Side-chain replacements in a nanobody against LVIS_1488

The target is LVIS_1488, a UPF0342 family protein from Lactobacillaceae. The site considered here lies across its helices, where phenylalanine, leucine and methionine side chains mix with charged and polar ones.

Target sequence: MADKMQALGAQLTQALQETDEFKALKAAFATMKEDDATYKLFKRFQQIQMDLQQKQMAGQQVTDDEMSRARDVADQVAKIEAVKTLMDAERGVNALLNQLNQTITQPIQDIYAG

Starting nanobody sequence: QLQLQESGPGLVKPSETLSLTCTVSGGSINSLNNYWGWIRQPPGKGLEWIGHIYNVENTDYNPSLENRVTISVDTSKNQFSLKLSSVTAADTAVYYCARESLLSIDLGHRGQGTLVTVSS

Computed backbone of the complex, before any changes:
Amino acid sequence: MADKMQALGAQLTQALQETDEFKALKAAFATMKEDDATYKLFKRFQQIQMDLQQKQMAGQQVTDDEMSRARDVADQVAKIEAVKTLMDAERGVNALLNQLNQTITQPIQDIYAG
Amino acid sequence: QLQLQESGPGLVKPSETLSLTCTVSGGSINSLNNYWGWIRQPPGKGLEWIGHIYNVENTDYNPSLENRVTISVDTSKNQFSLKLSSVTAADTAVYYCARESLLSIDLGHRGQGTLVTVSS
Repeated sequence: MADKMQALGAQLTQALQETDEFKALKAAFATMKEDDATYKLFKRFQQIQMDLQQKQMAGQQVTDDEMSRARDVADQVAKIEAVKTLMDAERGVNALLNQLNQTITQPIQDIYAG
Repeated sequence: QLQLQESGPGLVKPSETLSLTCTVSGGSINSLNNYWGWIRQPPGKGLEWIGHIYNVENTDYNPSLENRVTISVDTSKNQFSLKLSSVTAADTAVYYCARESLLSIDLGHRGQGTLVTVSS
């Protein structure tokens, strides 16, 4: 049983990579990475997100200084055209995966709907 | 465990304002790493990004819609909203609210969607 699910998963992964949405995401990330200043800012944004998530999981408070820095980086990132393009591509892939998830889980929902 | 749910009227008359609310549960809308967005899909067409709000009050809108769109946050209710003015039949679509993240593809961080029909 697990063997069939793993095989279907591998096929699905391959199919995803062939979509226009996945290709757009890959291209958008590559374009963003070509600009060193933009890529460094994106990586800083990622690190701040990870640090804040880790604090939240540990039950620690986020200081006012940490909040201010996170807000500043989020604002800077949001204004960069290459990042806007990356976000648009992410929305496309998210739409595909949400549709797939809905299809896969519908039979579970049907059980509870009785 | 984050969940988003759209609410609002499913039928809006031409020239009026479409108004939708997204209720966020399982997380705080005031979290620092999140962009709270609206997207729509007209019948038979692709997804169209409407805009997002972040840091409570900072907005960025699709240029094709920006003169008709307002997105706002109510932190006390853990909600964000969409107002789209002067609607026409072209605004008929399934509307989704979503959390946008630059770091991951998040399954289930989009609402189920709500159909809004613009009709006399």

All structures and changes in binding described here are predictions, and none comes from a measurement. Residues are numbered sequentially along each chain, without an antibody numbering scheme.

At the start, all three of the nanobody's binding loops meet the target. CDR1 lies near target Leu52, Met67 and Arg71, while CDR2 faces target Asp75, Lys84 and Met87. CDR3 stretches from target Phe42 to Asn98, and a few framework residues also touch the site. Each candidate is made from the best design so far, called the template, and compared with it. Replacements always refer to the nanobody and are carried forward only when a candidate becomes the template.

The first candidate carries His52→Ile/Asp106→Thr, and its predicted binding is reduced. In the template, His52 of CDR2 rests against target Met87, and the backbone of Asp106 in CDR3 hydrogen-bonds to target Asn94. The candidate cannot be placed reliably on the target, so its contacts are unknown and neither replacement can be singled out.

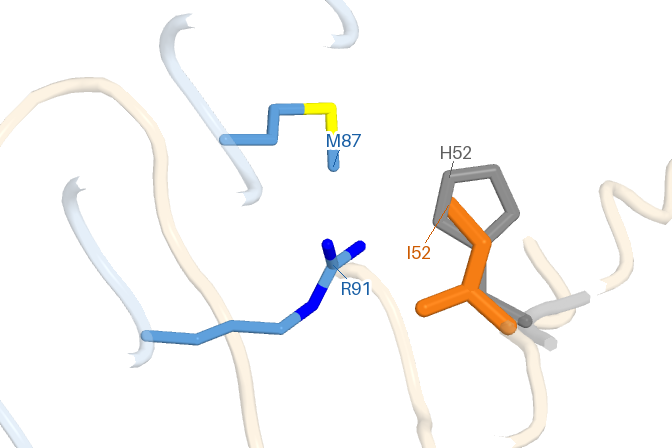
His52→Ile is shown near target Met87 and Arg91, with the old side chain in gray, the new one in orange and the target's residues in blue. Only one of the repeated predictions is pictured each time, with dashes for its possible hydrogen bonds; the discussion ignores those that don't recur across predictions.

With Leu32→Trp/Ser101→Lys, the nanobody is expected to be a stronger binder. Leu32 of CDR1 touches target Leu52, Met67, Ala70 and Arg71. Tryptophan keeps these neighbors and also reaches target Phe45, Ile48, Gln49 and Ala74, whereas CDR3 position 101 only grazes the target with either side chain. Elsewhere, nanobody Leu103 gains a backbone hydrogen bond to target Glu90, and nanobody Tyr35 loses its bond to the target backbone. Better filling of a largely hydrophobic pocket is a plausible explanation, although the pairing leaves the credit uncertain. This candidate becomes the template.

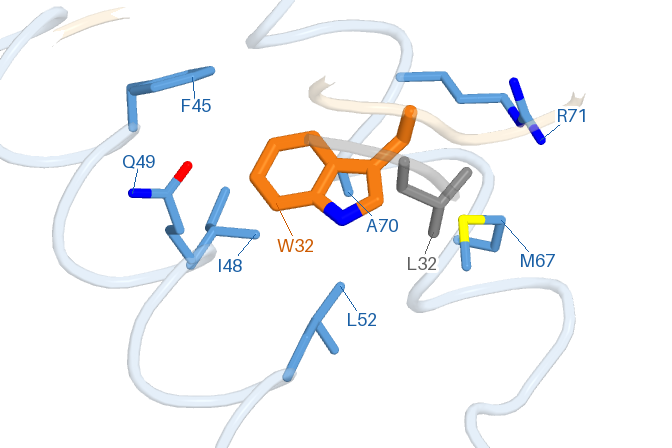
Leu32→Trp is shown among target Phe45, Ile48, Gln49, Leu52, Met67, Ala70 and Arg71.

Trp32→Ser/Ile105→His greatly reduces predicted binding. Serine is far too small to cover the surface that tryptophan occupies, and histidine puts a polar ring where Ile105 of CDR3 meets target Glu90, Val93 and Asn94. Both could cost nonpolar contact, but no dependable model of the complex is available to confirm this.

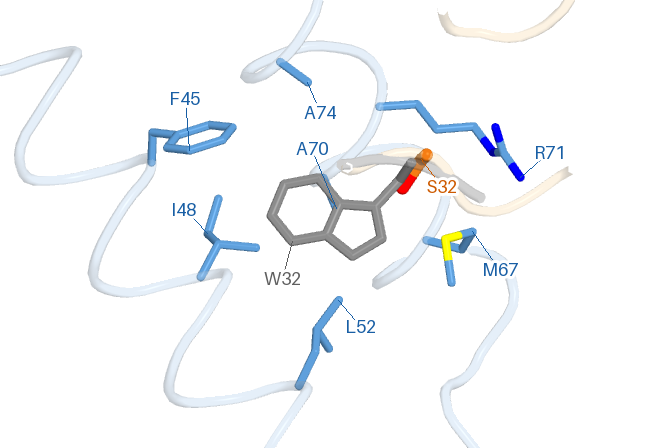
Trp32→Ser is overlaid on the template's pose, near target Phe45, Ile48, Leu52 and Met67.

The candidate with Ser31→Trp/Leu102→Tyr is expected to be a much weaker binder. In the template, the backbone of Ser31 in CDR1 hydrogen-bonds to target Arg71, and Leu102 of CDR3 sits among target Phe42, Phe45, Val83 and Leu86. Tyrosine may be too bulky and polar for that hydrophobic cluster, though the candidate's position is uncertain and the effects of its replacements are not separated.

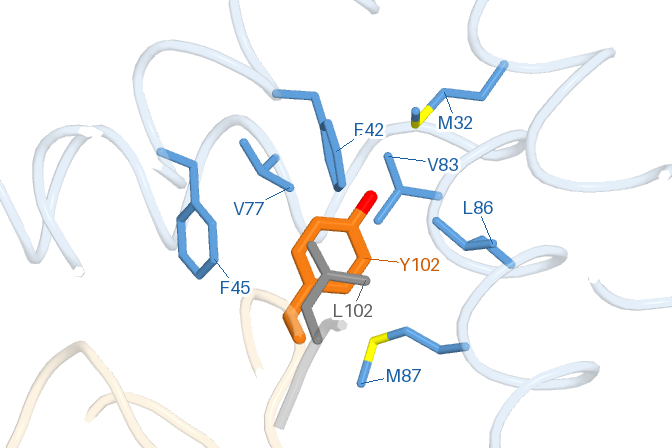
Leu102→Tyr is overlaid on the template's pose, among target Phe42, Phe45, Val83, Leu86 and Met87.

For Tyr35→Phe/Asp106→Glu, predicted binding is improved. Phe35 in CDR1 keeps the tyrosine's contacts with target Ala78 and Met87, without bringing a hydroxyl to those nonpolar neighbors. Nanobody Glu106 makes a backbone hydrogen bond to target Asn94, which the aspartate only brushes in the template, while nanobody Asn33 loses a hydrogen bond to target Gln49. Either shedding the hydroxyl or seating the CDR3 backbone better could account for the gain. Both replacements enter the template.

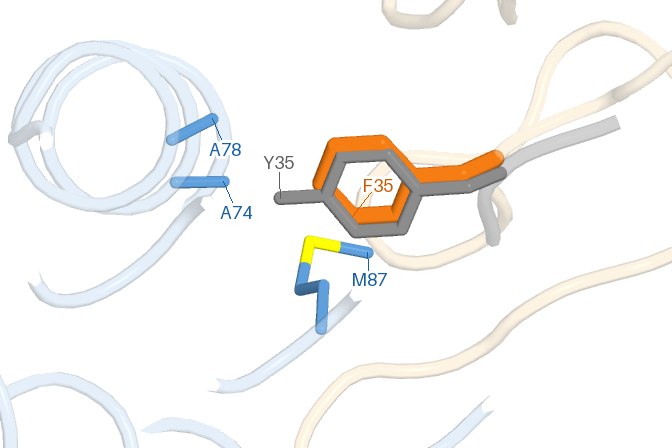
Tyr35→Phe is shown beside target Ala74, Ala78 and Met87.

Asn30→Lys/Ile105→Leu is expected to give a weaker binder. In CDR1, Lys30 retains a backbone hydrogen bond to target Arg71 but lacks the one made by the asparagine side chain. In CDR3, Leu105 still touches target Glu90 and Val93 but no longer Asn94 or Leu97, suggesting that branching matters even between side chains of equal size. Nanobody Trp32 and Asn55 also give up interactions with target Arg71, so the cost could arise in either region.

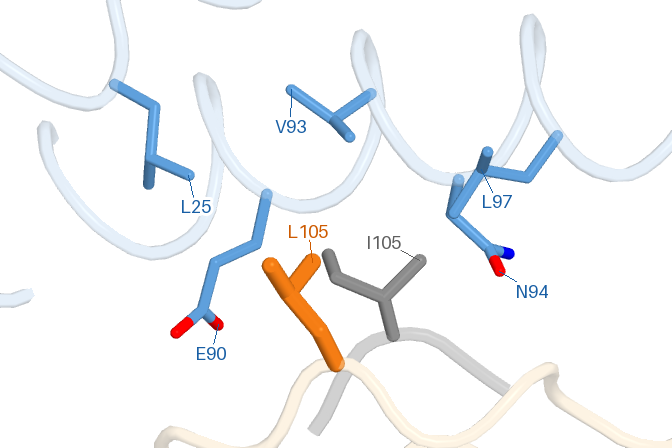
Ile105→Leu is shown with target Leu25, Glu90, Val93, Asn94 and Leu97.

When the template receives Phe35→Tyr/Leu102→Tyr, predicted binding is reduced. Nanobody Tyr102 leaves the leucine's place against target Phe42, Phe45 and Val83 and lies by Met87, Glu90 and Arg91, hydrogen-bonding to the arginine. Nanobody Tyr35 loses touch with target Ala78, and CDR2 loses contacts with target Asp75 and Met87. The new hydrogen bond apparently does not repay these losses.

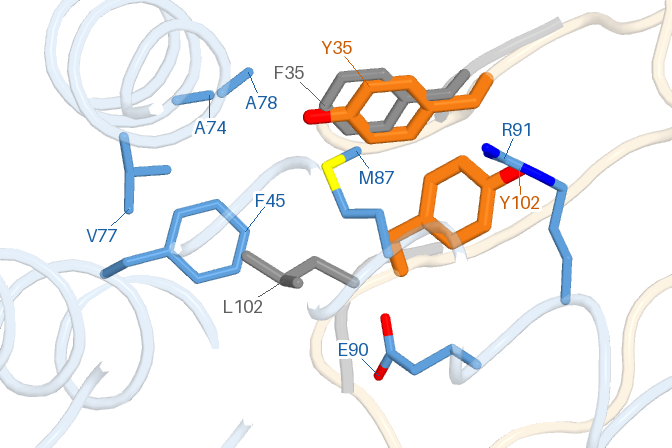
Leu102→Tyr and Phe35→Tyr are shown with target Phe45, Ala78, Met87, Glu90 and Arg91.

The single replacement Asn55→Glu leaves predicted binding essentially unchanged. Asn55 of CDR2 hydrogen-bonds to both the backbone and the side chain of target Arg71, and glutamate exchanges these bonds for a salt bridge to the same residue. CDR1 gains some contact, while nanobody Tyr54 loses its hold on target Asp75. The gains and losses seem to cancel, so an added charge pair need not be an advantage. The template keeps Asn55.

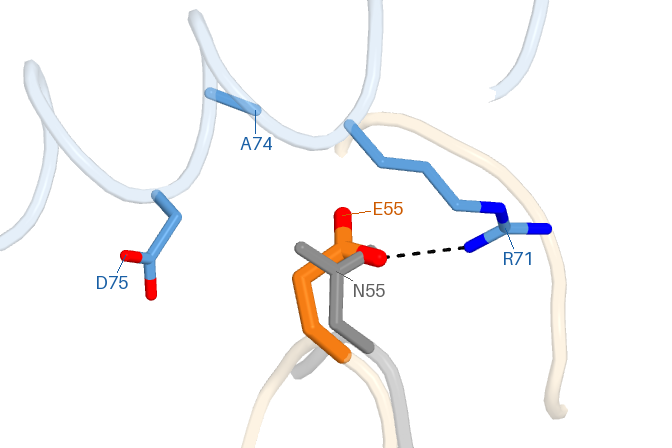
Asn55→Glu is shown near target Arg71, Ala74 and Asp75.

A nanobody bearing Asn58→Ser/Gly108→Arg is expected to be a weaker binder. Asn58 of CDR2 hydrogen-bonds to target Asp75, which the shorter serine scarcely reaches. Gly108 of CDR3 bonds through its backbone to target Asn98, whereas arginine finds no lasting partner, perhaps because it cannot adopt the same backbone shape. Each replacement removes a hydrogen bond, and either loss may matter.

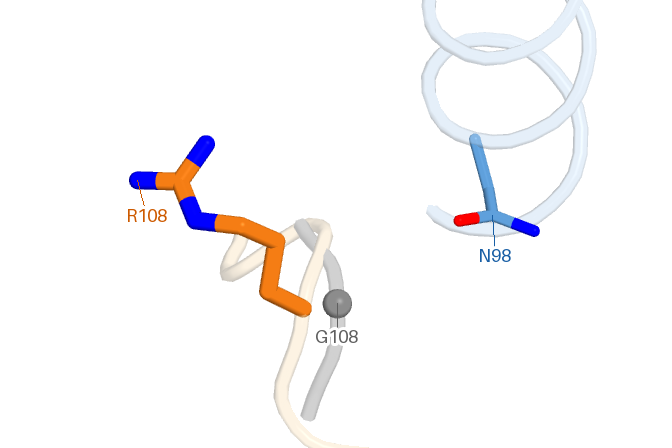
Gly108→Arg is shown beside target Asn98.

With Tyr54→Leu/Asp60→Ile, predicted binding falls sharply. In the template's CDR2, Tyr54 lies against target Asp75 and Ala78 and hydrogen-bonds to the aspartate, while nanobody Asp60 forms a salt bridge with target Lys84. The candidate has no well-defined arrangement on the target, but neither aliphatic side chain could supply those polar interactions.

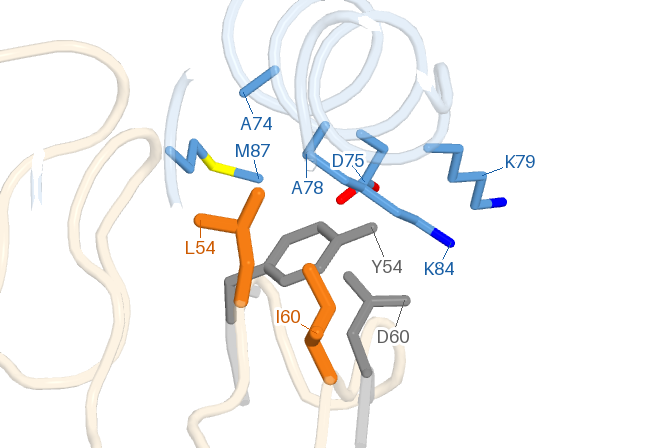
Tyr54→Leu and Asp60→Ile are shown with target Asp75, Ala78, Lys79 and Lys84.

His52→Pro, on its own, is expected to make a much weaker binder. It removes the histidine that touches target Met87, and the resulting complex cannot be modelled with confidence. Proline restricts the backbone and lacks an amide hydrogen, so it may also distort the strand leading into the CDR2 loop.

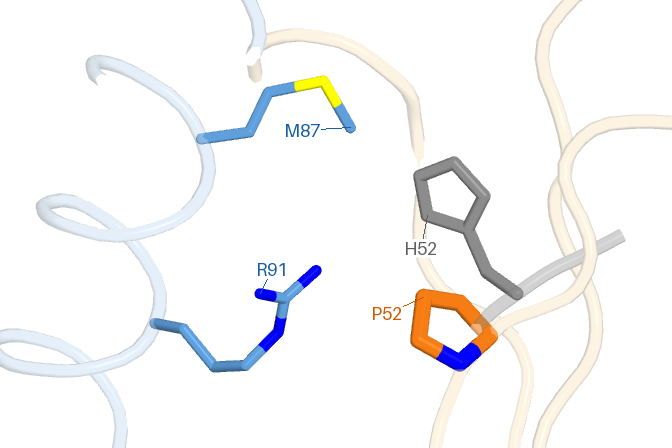
His52→Pro is shown near target Met87 and Arg91.

The next candidate combines Glu100→Ser/Leu102→Tyr, and predicted binding is greatly reduced. Glu100 of CDR3 lies along target Arg91 and forms a salt bridge that a short, neutral serine cannot reproduce. Tyrosine again takes the place of the leucine in the hydrophobic cluster. Both changes are plausible liabilities, although the new contacts cannot be established.

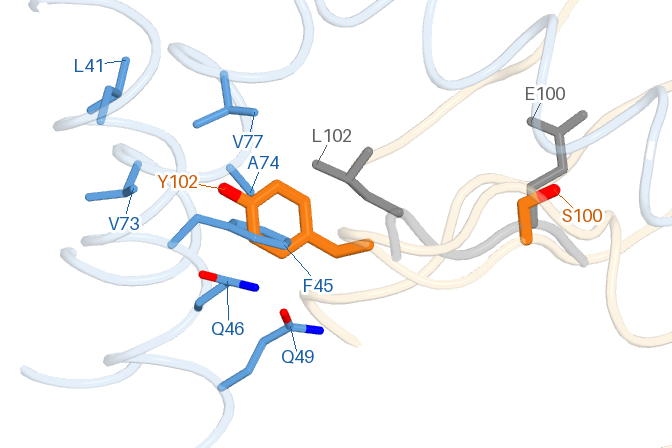
Leu102→Tyr and Glu100→Ser are overlaid on the template's pose, with target Phe45, Gln46, Gln49, Ala74 and Val77.

Leu102→His/Leu103→Arg is expected to yield a far weaker binder. In the template, both CDR3 leucines touch target Phe42, and nanobody Leu103 also meets target Gln46 and bonds through its backbone to target Glu90. No trustworthy placement emerges for the candidate. A reasonable inference is that polar or charged groups are costly to bury against the target's phenylalanines.

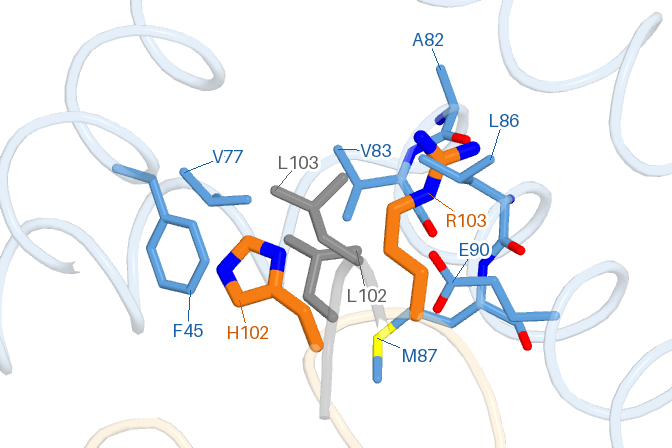
Leu102→His and Leu103→Arg are overlaid on the template's pose, near target Phe45, Val83, Leu86, Met87 and Glu90.

For Phe35→Tyr/Asn55→Gly, predicted binding is reduced. Nanobody Tyr35 again keeps contact with target Met87 but not Ala78, and the glycine has only a glancing contact with target Arg71 in place of the asparagine's hydrogen bonds. The salt bridge from nanobody Asp60 to target Lys84 also disappears. The result fits a preference for phenylalanine at position 35 without isolating it.

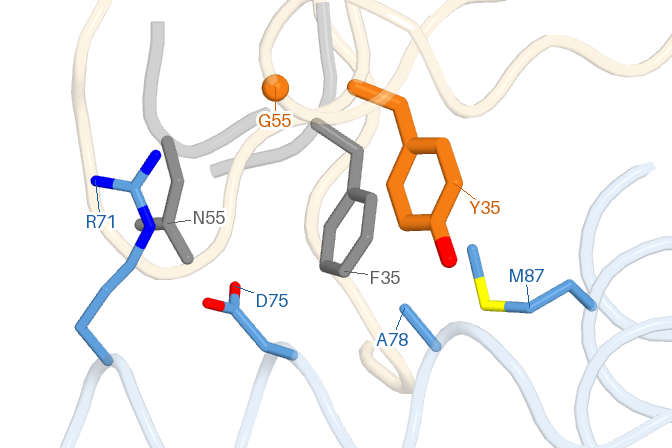
Phe35→Tyr and Asn55→Gly are shown with target Arg71, Asp75, Ala78 and Met87.

The candidate carrying Ser31→Trp/Glu106→Gly is expected to bind about as well as the template, which is retained. Nanobody Trp31 trades a backbone hydrogen bond to target Arg71 for contact with target Gln56 and Met67. Nanobody Gly106 preserves the backbone bond to target Asn94, showing that this bond needs no glutamate side chain. Because Trp31 is tolerated here, Leu102→Tyr is the likelier cause of the large loss when those replacements are paired.

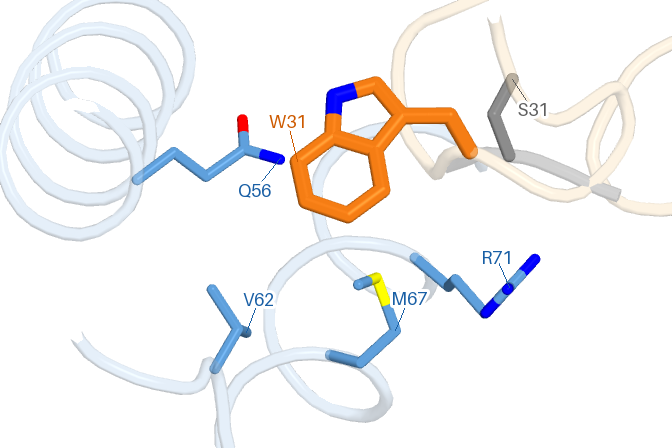
Ser31→Trp is shown near target Gln56, Val62, Met67 and Arg71.

After Leu103→Asn/Glu106→Phe, predicted binding is about the same. Nanobody Asn103 keeps the leucine's contacts with target Phe42, Gln46 and Glu90 and adds hydrogen bonds to target Gln46 and Gln49. Nanobody Phe106, however, loses the backbone bond to target Asn94. Position 103 appears to accept a neutral polar group because glutamines lie within reach, though opposing effects could be hidden in the pair. Neither replacement is kept.

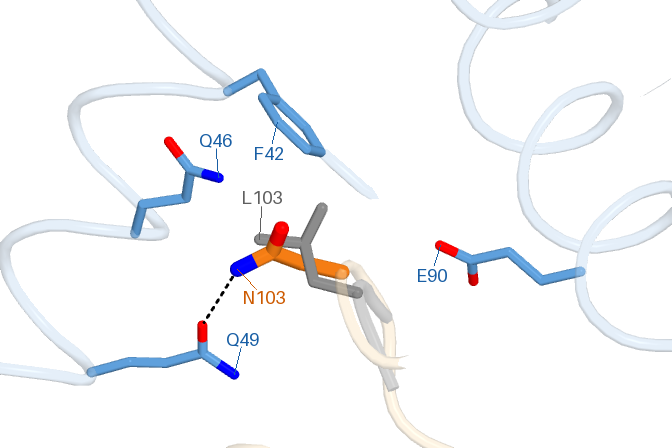
Leu103→Asn is shown with target Phe42, Gln46, Gln49 and Glu90.

Glu100→Tyr/Leu102→Ile brings a large drop in predicted binding. Tyrosine cannot form the glutamate's salt bridge with target Arg91. Isoleucine remains hydrophobic, but it branches closer to the backbone than leucine and may fit poorly against target Phe42 and Phe45. With the candidate's position unresolved, both explanations remain tentative.

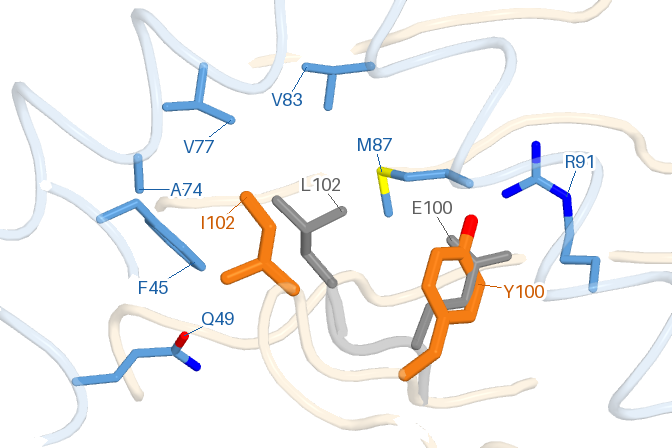
Leu102→Ile and Glu100→Tyr are overlaid on the template's pose, with target Phe45, Val77, Val83, Met87 and Arg91.

With Asp60→Thr alone, the nanobody is expected to be a much weaker binder. The salt bridge to target Lys84 is gone, and threonine makes no persistent contact in its place. Elsewhere in CDR2, His52 parts from target Met87 and nanobody Asn55 loses its hydrogen bonds to target Arg71. New nonpolar contacts from CDR3 do not compensate, which suggests that the aspartate helps hold all of CDR2 in position.

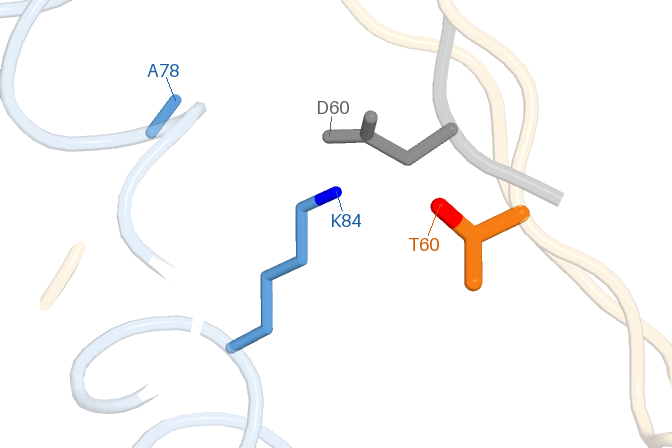
Asp60→Thr is shown near target Ala78 and Lys84.

With Asn33→Gly alone, predicted binding is improved. Asn33 of CDR1 only skims target Gln49, and glycine has similarly faint contact with target Phe45 and Gln49. The differences lie elsewhere: nanobody Trp32 gains a hydrogen bond to the backbone of target Ala70, and nanobody Leu102 reaches target Leu86, while nanobody Asn30 and Asn55 each lose a hydrogen bond to target Arg71. Glycine may let the loop seat its tryptophan better, but the contacts do not clearly explain the gain. This candidate becomes the template.

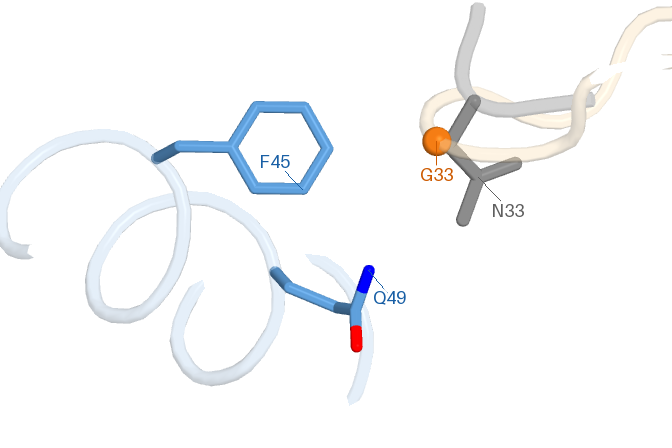
Asn33→Gly is shown beside target Phe45 and Gln49.

That template is the best design of the series. It differs from the start by Leu32→Trp/Asn33→Gly/Tyr35→Phe/Ser101→Lys/Asp106→Glu and is expected to be a much stronger binder, with a confidently modelled interface.

Final nanobody sequence: QLQLQESGPGLVKPSETLSLTCTVSGGSINSWGNFWGWIRQPPGKGLEWIGHIYNVENTDYNPSLENRVTISVDTSKNQFSLKLSSVTAADTAVYYCAREKLLSIELGHRGQGTLVTVSS

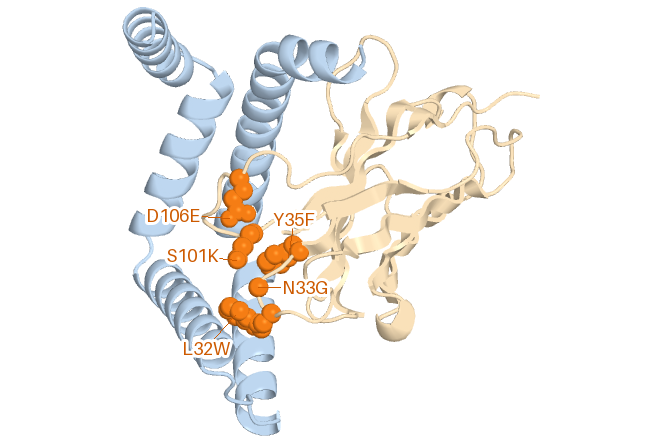
The final complex is shown with the target in pale blue, the nanobody in pale orange and the side chains that differ from the start as orange spheres.

Against this target, the predictions favor closely fitted hydrophobic side chains supported by specific charge pairs. On the nanobody, that means tryptophan at 32 for the pocket around target Phe45, Leu52 and Met67, phenylalanine at 35 against target Ala78 and Met87, leucine at 102 beside target Phe42 and Val83, and isoleucine at 105 along target Val93. These preferences all come from paired replacements. Single replacements give more direct support to glycine over asparagine at 33 and to aspartate at 60, opposite target Lys84. The favored designs also keep nanobody Glu100 opposite target Arg91, His52 against target Met87, hydrogen-bond donors at 54 and 58 for target Asp75, and glycine at 108 by target Asn98.

Nanobody positions 31, 55, 103 and 106 allow some variety, since each accepts a quite different side chain in a candidate with little predicted change. The predictions argue against a small residue at 32, proline at 52, a polar ring or altered branching at 102, and loss of the acidic side chains at 60 and 100.